Student: The target is a pectinesterase inhibitor domain-containing protein from pomegranate, Punica granatum.

Target sequence: MNPLVFLLLALVTLPALAQADDIDFLCSKTPFPAVYASTLRADPKSKGATTLKLGLIVVAKVESIVKVALKKVKSSQHSAMDPNLKSALTNCASRYHAILIGDVVASRESLTKGDYKFAEEYMTDASIELGLCEEGFPPRQSSPVKRENNSMKQLAEVAAAISRTLL

Starting minibinder: MIERILTRLPDILVMLERLMRQLKRGAEAASEAGDEEAAERFREYYRQASELYRRVKAIYNEVQALQ

Predicted structure:
């Protein structure tokens, strides 16, 4: 085998294999492996990232989606005629605010300081808020943020699981 | 004015719910650690927070009825 060809194959495959092994290991530790993998492999900052950096990336994704969902809820509030729907949207807006100013800020700070148990708890609380948002909609009525809530809830639980692996 | 109040009161209610959740966790953790005096203090704070929640909820419902 040509030594140069072997070296070139090693250079191309080693980073991919190492990154895949790290991502695969953490994937098995999360409750939502597909969500974990699709989020991190789509983000160029995850390449060669530490477990801590991967956790921060997932928290940032939660923050990004909550901001979009909050705008969607406020738009839907403005046009809603049913008082029960309007109340459910107001409930979600308040919980999204609590996630943004509380859980996201505190989880990021806790991860940075090495307080991984607190980071886990803040993302667990974010997951709880997203469930309570969704539960507030009338029965059998599709909430306008159901997909956003489900995606954010899964990502928050992934961030919590990543934080737990750092303990 | 009324719209501003109706926006802020739900925020306060959510924060009280979150406080109550943390106080309940504190009571459970203290009880598991064998510190029943601390656990009872957390349960008392939970009861106080729950009363505040009910009072703010009543105000919210009253303000909604003005619309």
């Amino acid at each position: 085998m040509n030594p140069l060809v072997f070296l070139l194959l090693a250079l191309v495959t080693l980073p991919a294999l190492a990154q895949a092994d790290d991502i695969d290991f953490l994937c098995s530790k999360t409750p939502f492996p597909a969500v974990y993998a699709s989020t991190l492999r789509a983000d160029p900052k995850s390449k060669g990232a530490t477990t801590l950096k991967l956790g921060l990336i997932v928290v940032a994704k939660v923050e990004s989606i909550v901001k979009v969902a909050l705008k969607k809820v406020k738009s839907s509030q403005h046009s809603a005629m049913d008082p029960n729907l309007k109340s459910a949207l107001t409930n979600c807006a308040s919980r999204y605010h609590a996630i943004l100013i509380g859980d996201v800020v505190a989880s990021r700070e806790s991860l940075t300081k090495g307080d991984y148990k607190f980071a886990e708890e803040y993302m667990t609380d974010a997951s709880i808020e997203l469930g309570l948002c969704e539960e507030g909609f009338p029965p059998r009525q599709s909430s306008p943020v159901k997909r956003e809530n489900n995606s954010m809830k899964q990502l928050a639980e992934v961030a919590a699981a990543i934080s737990r692996t750092l303990l | 004015m009324i719209e501003r109040i109706l926006t802020r009161l739900p925020d306060i209610l959510v924060m009280l719910e979150r406080l109550m959740r943390q106080l309940k966790r504190g009571a459970e953790a203290a009880s598991e650690a064998g510190d029943e005096e601390a656990a009872e203090r957390f349960r008392e704070y939970y009861r106080q927070a729950s009363e505040l929640y009910r009072r703010v909820k009543a105000i919210y419902n009253e303000v909604q009825a003005l619309q």

Tutor: All structures and binding effects here are a model's predictions, plausible guesses rather than measurements.

Student: What happens if the binder's aspartate 11 goes to asparagine, arginine 21 to lysine and tyrosine 60 to lysine?

Tutor: Predicted binding is greatly reduced, and the model cannot place the binder reliably. On the binder's first helix, Asp11 hydrogen-bonds to target Ser94, while Arg21 forms salt bridges with target Asp125 and Glu129 and rests against Ile128. Lysine keeps the charge but lacks arginine's broad, flat tip, so it may span those acids less well. Tyr60, on the second helix, only grazes the target. Any of the edits could contribute.

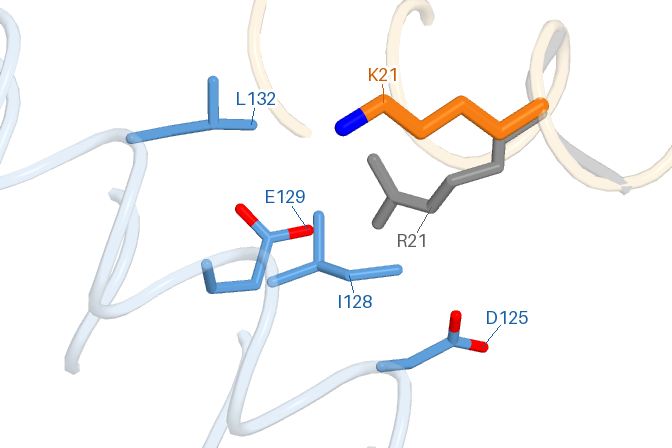
Arginine 21 to lysine, overlaid near target Asp125, Ile128 and Glu129, with the old side chain gray, the new one orange and target residues blue. These views use one predicted model apiece and draw its polar contacts as dashes; a bond that most other predictions lack is treated as absent in the text.

Student: How about valine 14 to arginine, glutamate 17 to asparagine and arginine 18 to phenylalanine?

Tutor: The modelled interaction gets much weaker, with no dependable pose. In the starting binder, Val14 sits against target Ser94 and Arg95, Glu17 pairs with Arg95, and Arg18 pairs with target Asp103 and Glu129. The edits remove the charges behind those salt bridges and bring a positive side chain beside Arg95, which probably repels it.

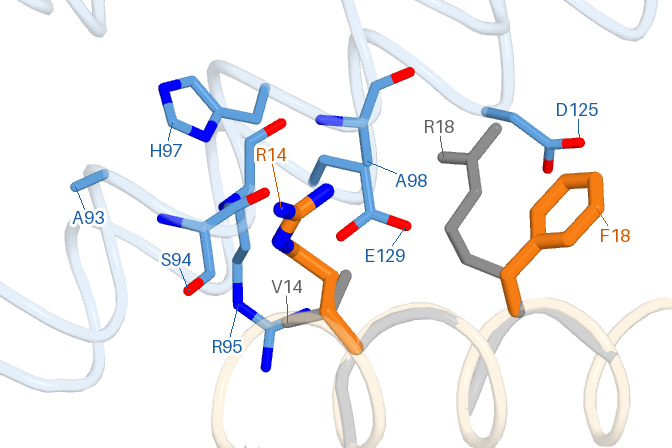
Valine 14 to arginine and arginine 18 to phenylalanine, overlaid near target Ser94, Arg95, Ala98 and Glu129.

Student: And arginine 18 to methionine, arginine 21 to histidine and arginine 25 to tyrosine?

Tutor: Predicted affinity decreases sharply, and no convincing complex forms. These arginines line one face of the binder's first helix, opposite the target's acidic patch of Asp103, Asp125 and Glu129. Largely neutral replacements would leave that patch without its partners.

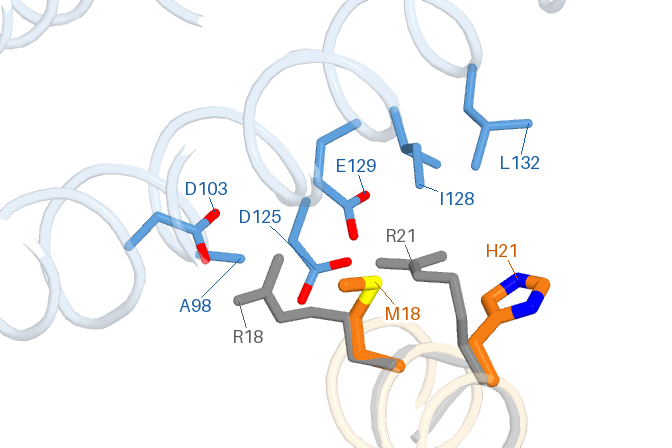
Arginine 18 to methionine and arginine 21 to histidine, overlaid near target Asp103, Asp125 and Glu129.

Student: What about glutamate 3 to aspartate, threonine 7 to serine, arginine 8 to serine and glutamine 22 to lysine?

Tutor: This variant is predicted to bind more tightly. Binder positions 3, 7 and 8 make no lasting contact before or after. At position 22, glutamine's hydrogen bond to target Asp125 becomes a lysine salt bridge. Added attraction to the acidic patch is a plausible explanation, though the edits are not separated. All four carry forward into the best design so far.

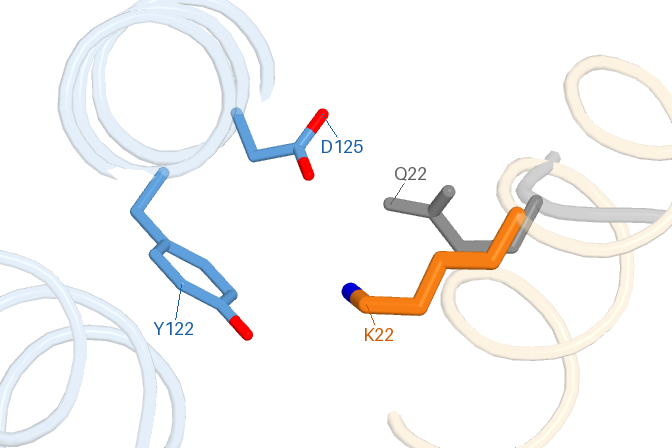
Glutamine 22 to lysine, with target Tyr122 and Asp125.

Student: From there, what do proline 10 to arginine, valine 14 to lysine and arginine 25 to proline do?

Tutor: They are predicted to destabilize the complex severely, leaving the binder's position uncertain. Binder Pro10 lies against target Thr90, and Val14 against Ser94 and Arg95. Long, positive replacements may crowd that area and repel Arg95. Proline at binder position 25 gives up a salt bridge to target Asp125 and may distort the helix.

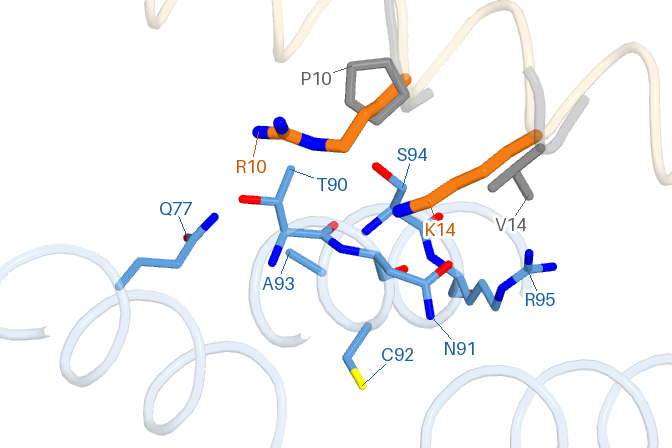
Valine 14 to lysine and proline 10 to arginine, overlaid near target Thr90, Ser94 and Arg95.

Student: Suppose proline 10 goes to serine, lysine 22 to phenylalanine and leucine 23 to asparagine.

Tutor: Predicted binding is improved. Binder Ser10 hydrogen-bonds to target Ser94, replacing proline's contact with Thr90. Phe22 trades the lysine salt bridge for packing against target Tyr122 and Asp125, so this spot can evidently take a ring in place of a charge. Binder position 23 stays out of contact.

Elsewhere, binder Asp3 gains a salt bridge to target Lys86, and Tyr60 a hydrogen bond to target Ser87. Binder Arg18 leaves target Ala98 and pairs with Asp125, while Arg25 loses its own bridge to that acid. No single edit can claim the gain, and all three enter the best design so far.

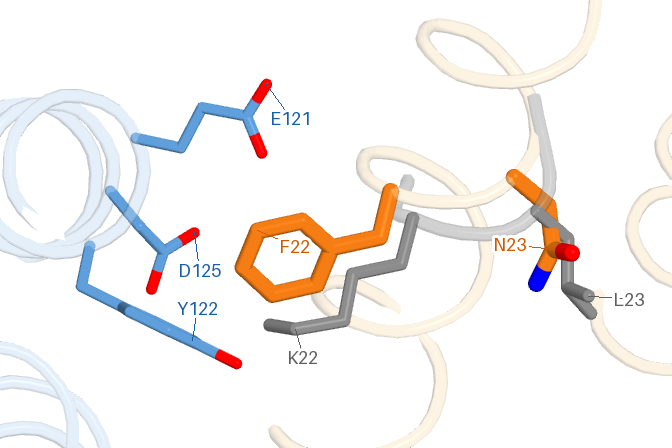
Lysine 22 to phenylalanine and leucine 23 to asparagine, with target Glu121, Tyr122 and Asp125.

Student: What comes of serine 10 to alanine, arginine 18 to leucine and leucine 66 to arginine?

Tutor: The variant is predicted to bind far more weakly, without a settled pose. Alanine lacks the hydroxyl that binder Ser10 can offer target Ser94, and leucine cannot replace Arg18's salt bridges to target Asp103, Asp125 and Glu129. Binder Leu66 has no steady contact to lose. The missing charge is the likeliest cause, since the starting design docks without a serine at position 10.

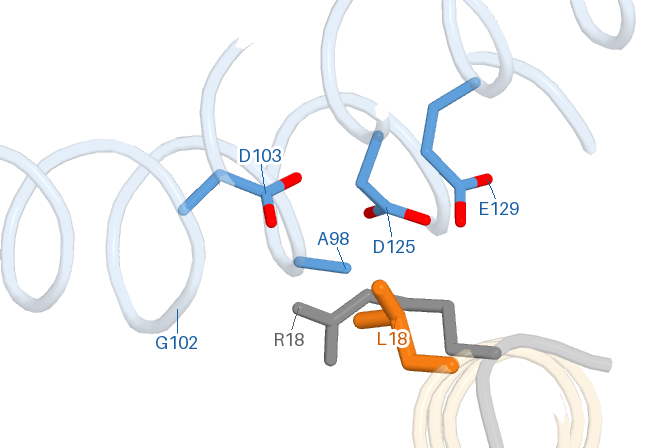
Arginine 18 to leucine, with target Ala98, Asp103, Asp125 and Glu129.

Student: And methionine 15 to alanine, asparagine 61 to aspartate and glutamine 64 to phenylalanine?

Tutor: The modelled interaction gets stronger. On the binder's second helix, Gln64 has been hydrogen-bonding to target Ser87; Phe64 instead lies across Pro83, Asn84 and Ser87. A flat ring often sits well against proline, and the broader contact may explain the gain, though it is not tested alone. Binder Met15 originally touched target Ala98 and Ile101, but by now neither position 15 nor 61 makes steady contact, with or without the edits. Binder Arg18 also regains its contact with Ala98. This becomes the best design so far.

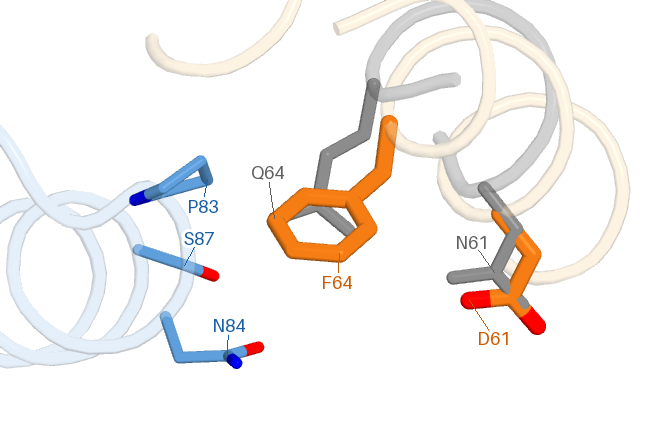
Glutamine 64 to phenylalanine and asparagine 61 to aspartate, with target Pro83, Asn84 and Ser87.

Student: How does it respond to glutamate 17 to tyrosine, arginine 18 to glutamate and tyrosine 60 to lysine?

Tutor: Predicted affinity decreases steeply, and no pose is trustworthy. Binder Glu18 would put a negative charge among the target acids that arginine attracts. The other edits disturb binder Glu17's salt bridge to target Arg95 and Tyr60's hydrogen bond to target Ser87.

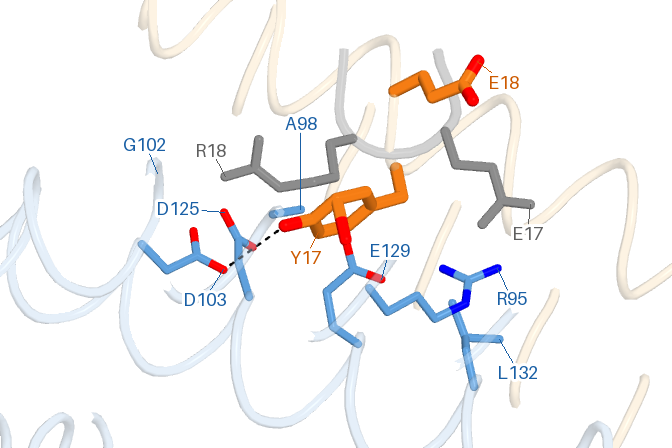
Arginine 18 to glutamate and glutamate 17 to tyrosine, with target Arg95, Asp103, Asp125 and Glu129.

Student: What about valine 14 to proline, arginine 21 to alanine and phenylalanine 22 to tyrosine?

Tutor: Predicted binding is heavily reduced, with no clear docking. Proline at binder position 14 could kink the helix where it meets target Ser94 and Arg95. Ala21 has neither the charge for target Asp125 and Glu129 nor the reach for Ile128. Tyr22 merely adds a hydroxyl to the binder's ring, and its effect is hidden by the harsher edits.

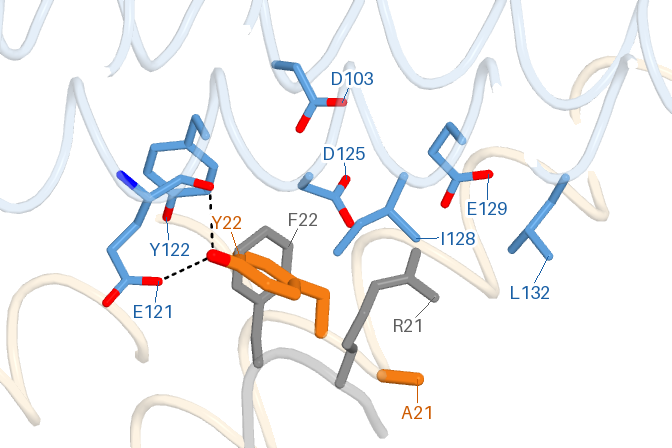
Phenylalanine 22 to tyrosine and arginine 21 to alanine, with target Tyr122, Asp125, Ile128 and Glu129.

Student: Take aspartate 11 to proline, arginine 21 to glutamate, phenylalanine 22 to valine and arginine 25 to isoleucine.

Tutor: Together they are predicted to destabilize the complex greatly, and the model finds no reliable arrangement. Proline would disrupt binder Asp11's hydrogen bonding to target Ser94, and Glu21 would face like charges at target Asp125 and Glu129. Shorter side chains at binder positions 22 and 25 may also fall short of target Tyr122 and Glu121, which Phe22 and Arg25 respectively touch.

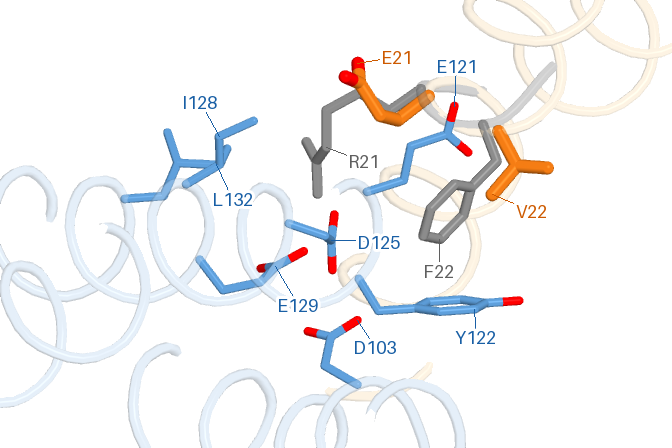
Phenylalanine 22 to valine and arginine 21 to glutamate, overlaid near target Tyr122, Asp125 and Glu129.

Student: And aspartate 3 to glutamate, valine 14 to alanine and phenylalanine 64 to arginine?

Tutor: The modelled interaction gets far weaker, and the pose becomes uncertain. Binder Glu3 keeps the charge that pairs with target Lys86, so the other edits are likelier causes. Ala14 would fill less space against target Ser94 and Arg95, and Arg64 replaces the ring covering target Pro83, Asn84 and Ser87 with a flexible, charged chain.

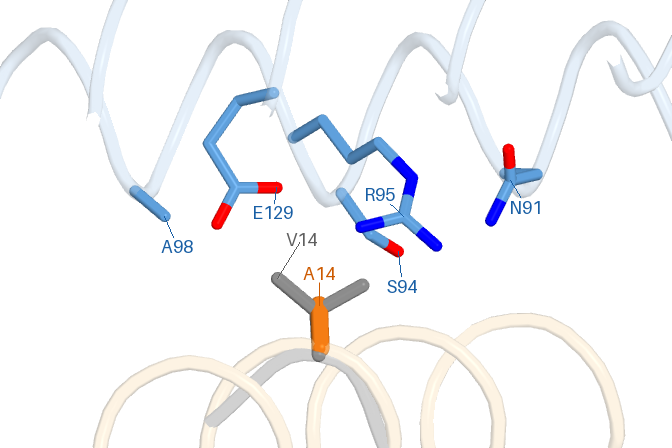
Valine 14 to alanine, overlaid near target Asn91, Ser94 and Arg95.

Student: What follows from leucine 6 to alanine, arginine 25 to glutamine, phenylalanine 64 to leucine and glutamine 67 to asparagine?

Tutor: This variant is predicted to bind much more weakly. Binder Leu64 only brushes target Ser87, where phenylalanine also covers Pro83 and Asn84, suggesting that a nonpolar side chain alone cannot stand in for the ring. Binder position 25 loses target Glu121, and position 67, in the tail, loses its faint touch on target Pro83. Position 6 grazes target Thr90 either way. The losses may add up.

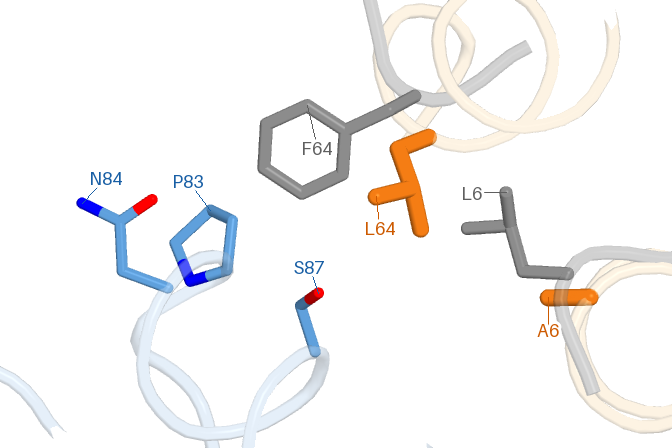
Phenylalanine 64 to leucine and leucine 6 to alanine, with target Pro83, Asn84 and Ser87.

Student: How about aspartate 3 to tyrosine, aspartate 11 to asparagine, glutamate 17 to arginine and arginine 18 to lysine?

Tutor: Predicted affinity decreases markedly, and the binder docks differently. Its Tyr3 meets target Ile101 instead of Lys86, and Asn11 loses Ser94. Binder Arg17 pairs with target Asp125 and Glu129 but sits close to the like-charged Arg95, while Lys18 moves to target Glu121. The new salt bridges apparently do not make up for the lost arrangement.

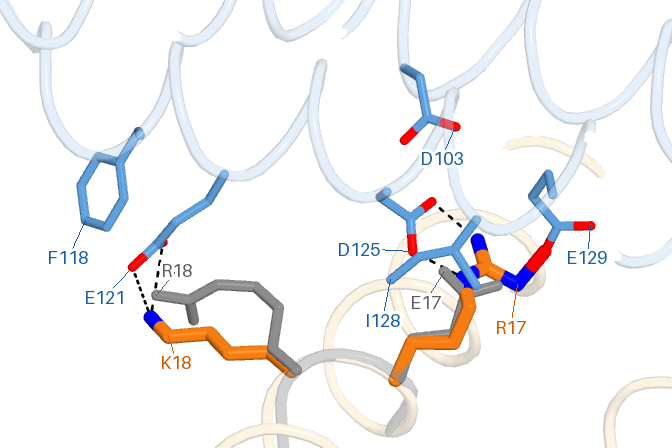
Arginine 18 to lysine and glutamate 17 to arginine, overlaid near target Glu121, Asp125 and Glu129.

Student: What do leucine 6 to tyrosine, valine 14 to aspartate and phenylalanine 22 to tyrosine do?

Tutor: Predicted binding is drastically reduced. The binder adopts another pose, in which none of these positions holds a steady contact. Aspartate might seem a partner for target Arg95, but binder position 14 is a packing site, where burying a charge may be costly. Aspartate also supports helices poorly. The tyrosines' share is unclear.

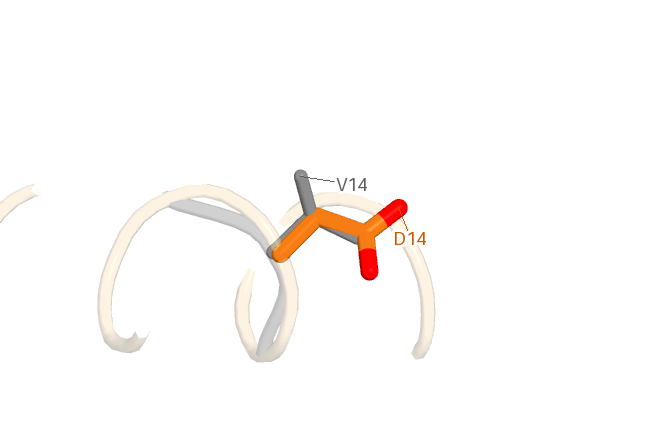
Valine 14 to aspartate, in an overlaid close-up.

Student: And valine 14 to arginine, arginine 18 to leucine, phenylalanine 22 to arginine and glutamate 62 to arginine?

Tutor: The modelled interaction gets dramatically weaker, with no credible pose. The binder gains positive charge overall, but placement seems to matter more. Its Arg14 would neighbor target Arg95, Leu18 abandons the acidic patch, and Arg22 gives up the ring against target Tyr122. Binder Glu62 has no steady target contact to begin with.

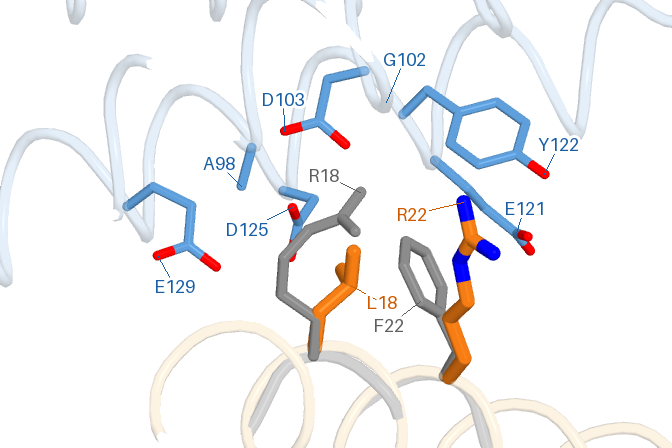
Phenylalanine 22 to arginine and arginine 18 to leucine, overlaid near target Asp103, Tyr122, Asp125 and Glu129.

Student: What about glutamate 17 to aspartate, arginine 21 to glutamate and phenylalanine 22 to leucine?

Tutor: The complex is predicted to be strongly destabilized, and the binder relocates. Its Asp17 touches target Ala34 instead of pairing with Arg95, while Glu21 and Leu22 make no lasting contact. Reversing the charge opposite target Asp125 and Glu129 probably matters most, although the shorter acid and the missing ring may contribute.

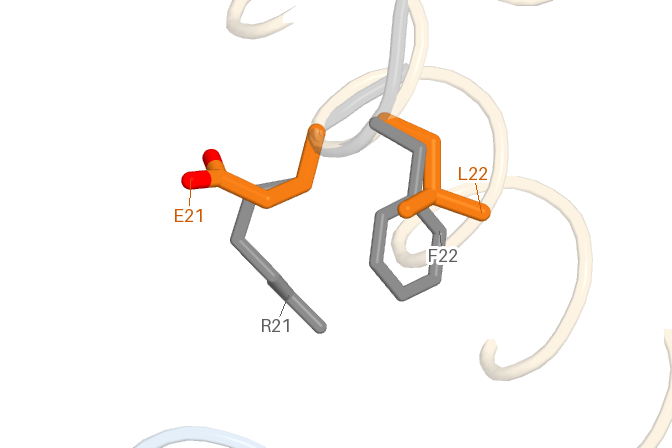
Arginine 21 to glutamate and phenylalanine 22 to leucine, in an overlaid close-up.

Student: Which design comes out best overall?

Tutor: The variant that introduces Ala15, Asp61 and Phe64 into the binder, keeping the earlier Asp3, Ser7, Ser8, Ser10, Phe22 and Asn23. It is predicted to bind much more tightly than the start, with a confidently modelled interface.

Its sequence: MIDRILSSLSDILVALERLMRFNKRGAEAASEAGDEEAAERFREYYRQASELYRRVKAIYDEVFALQ

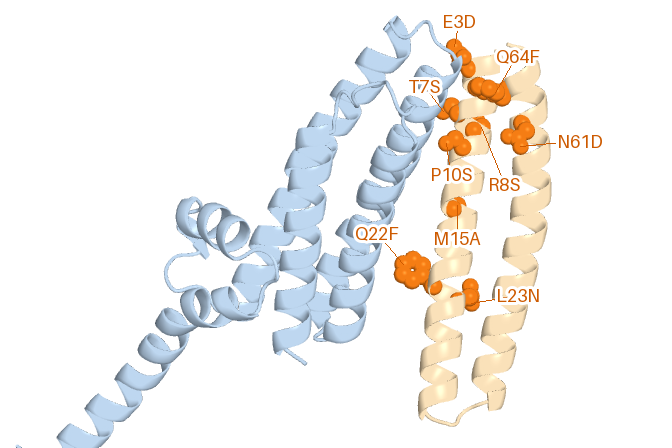
The whole final complex, with the target pale blue, the binder pale orange and side chains that differ from the start as orange spheres.

Student: So what does this target want from a binder?

Tutor: The predictions favor a helix with charges placed to match the target's. Binder Arg18 and Arg21 serve the acidic patch of Asp103, Asp125 and Glu129, while binder Glu17 and Asp3 meet target Arg95 and Lys86. Target Ser94 takes hydrogen bonds from small polar side chains, binder Ser10 and Asp11, with the compact, nonpolar Val14 packed alongside.

At the edges, the predictions favor aromatic rings: binder Phe22 against target Tyr122, and, on the second helix, Phe64 over target Pro83 with Tyr60 hydrogen-bonding to Ser87. Binder Arg25 adds contact with target Glu121.

They disfavor removing or reversing the charges at binder positions 17, 18 and 21, charging or shrinking position 14, putting proline within the contact helix, and swapping the phenylalanines for smaller nonpolar side chains. Because every variant combines edits, each of these preferences remains an inference.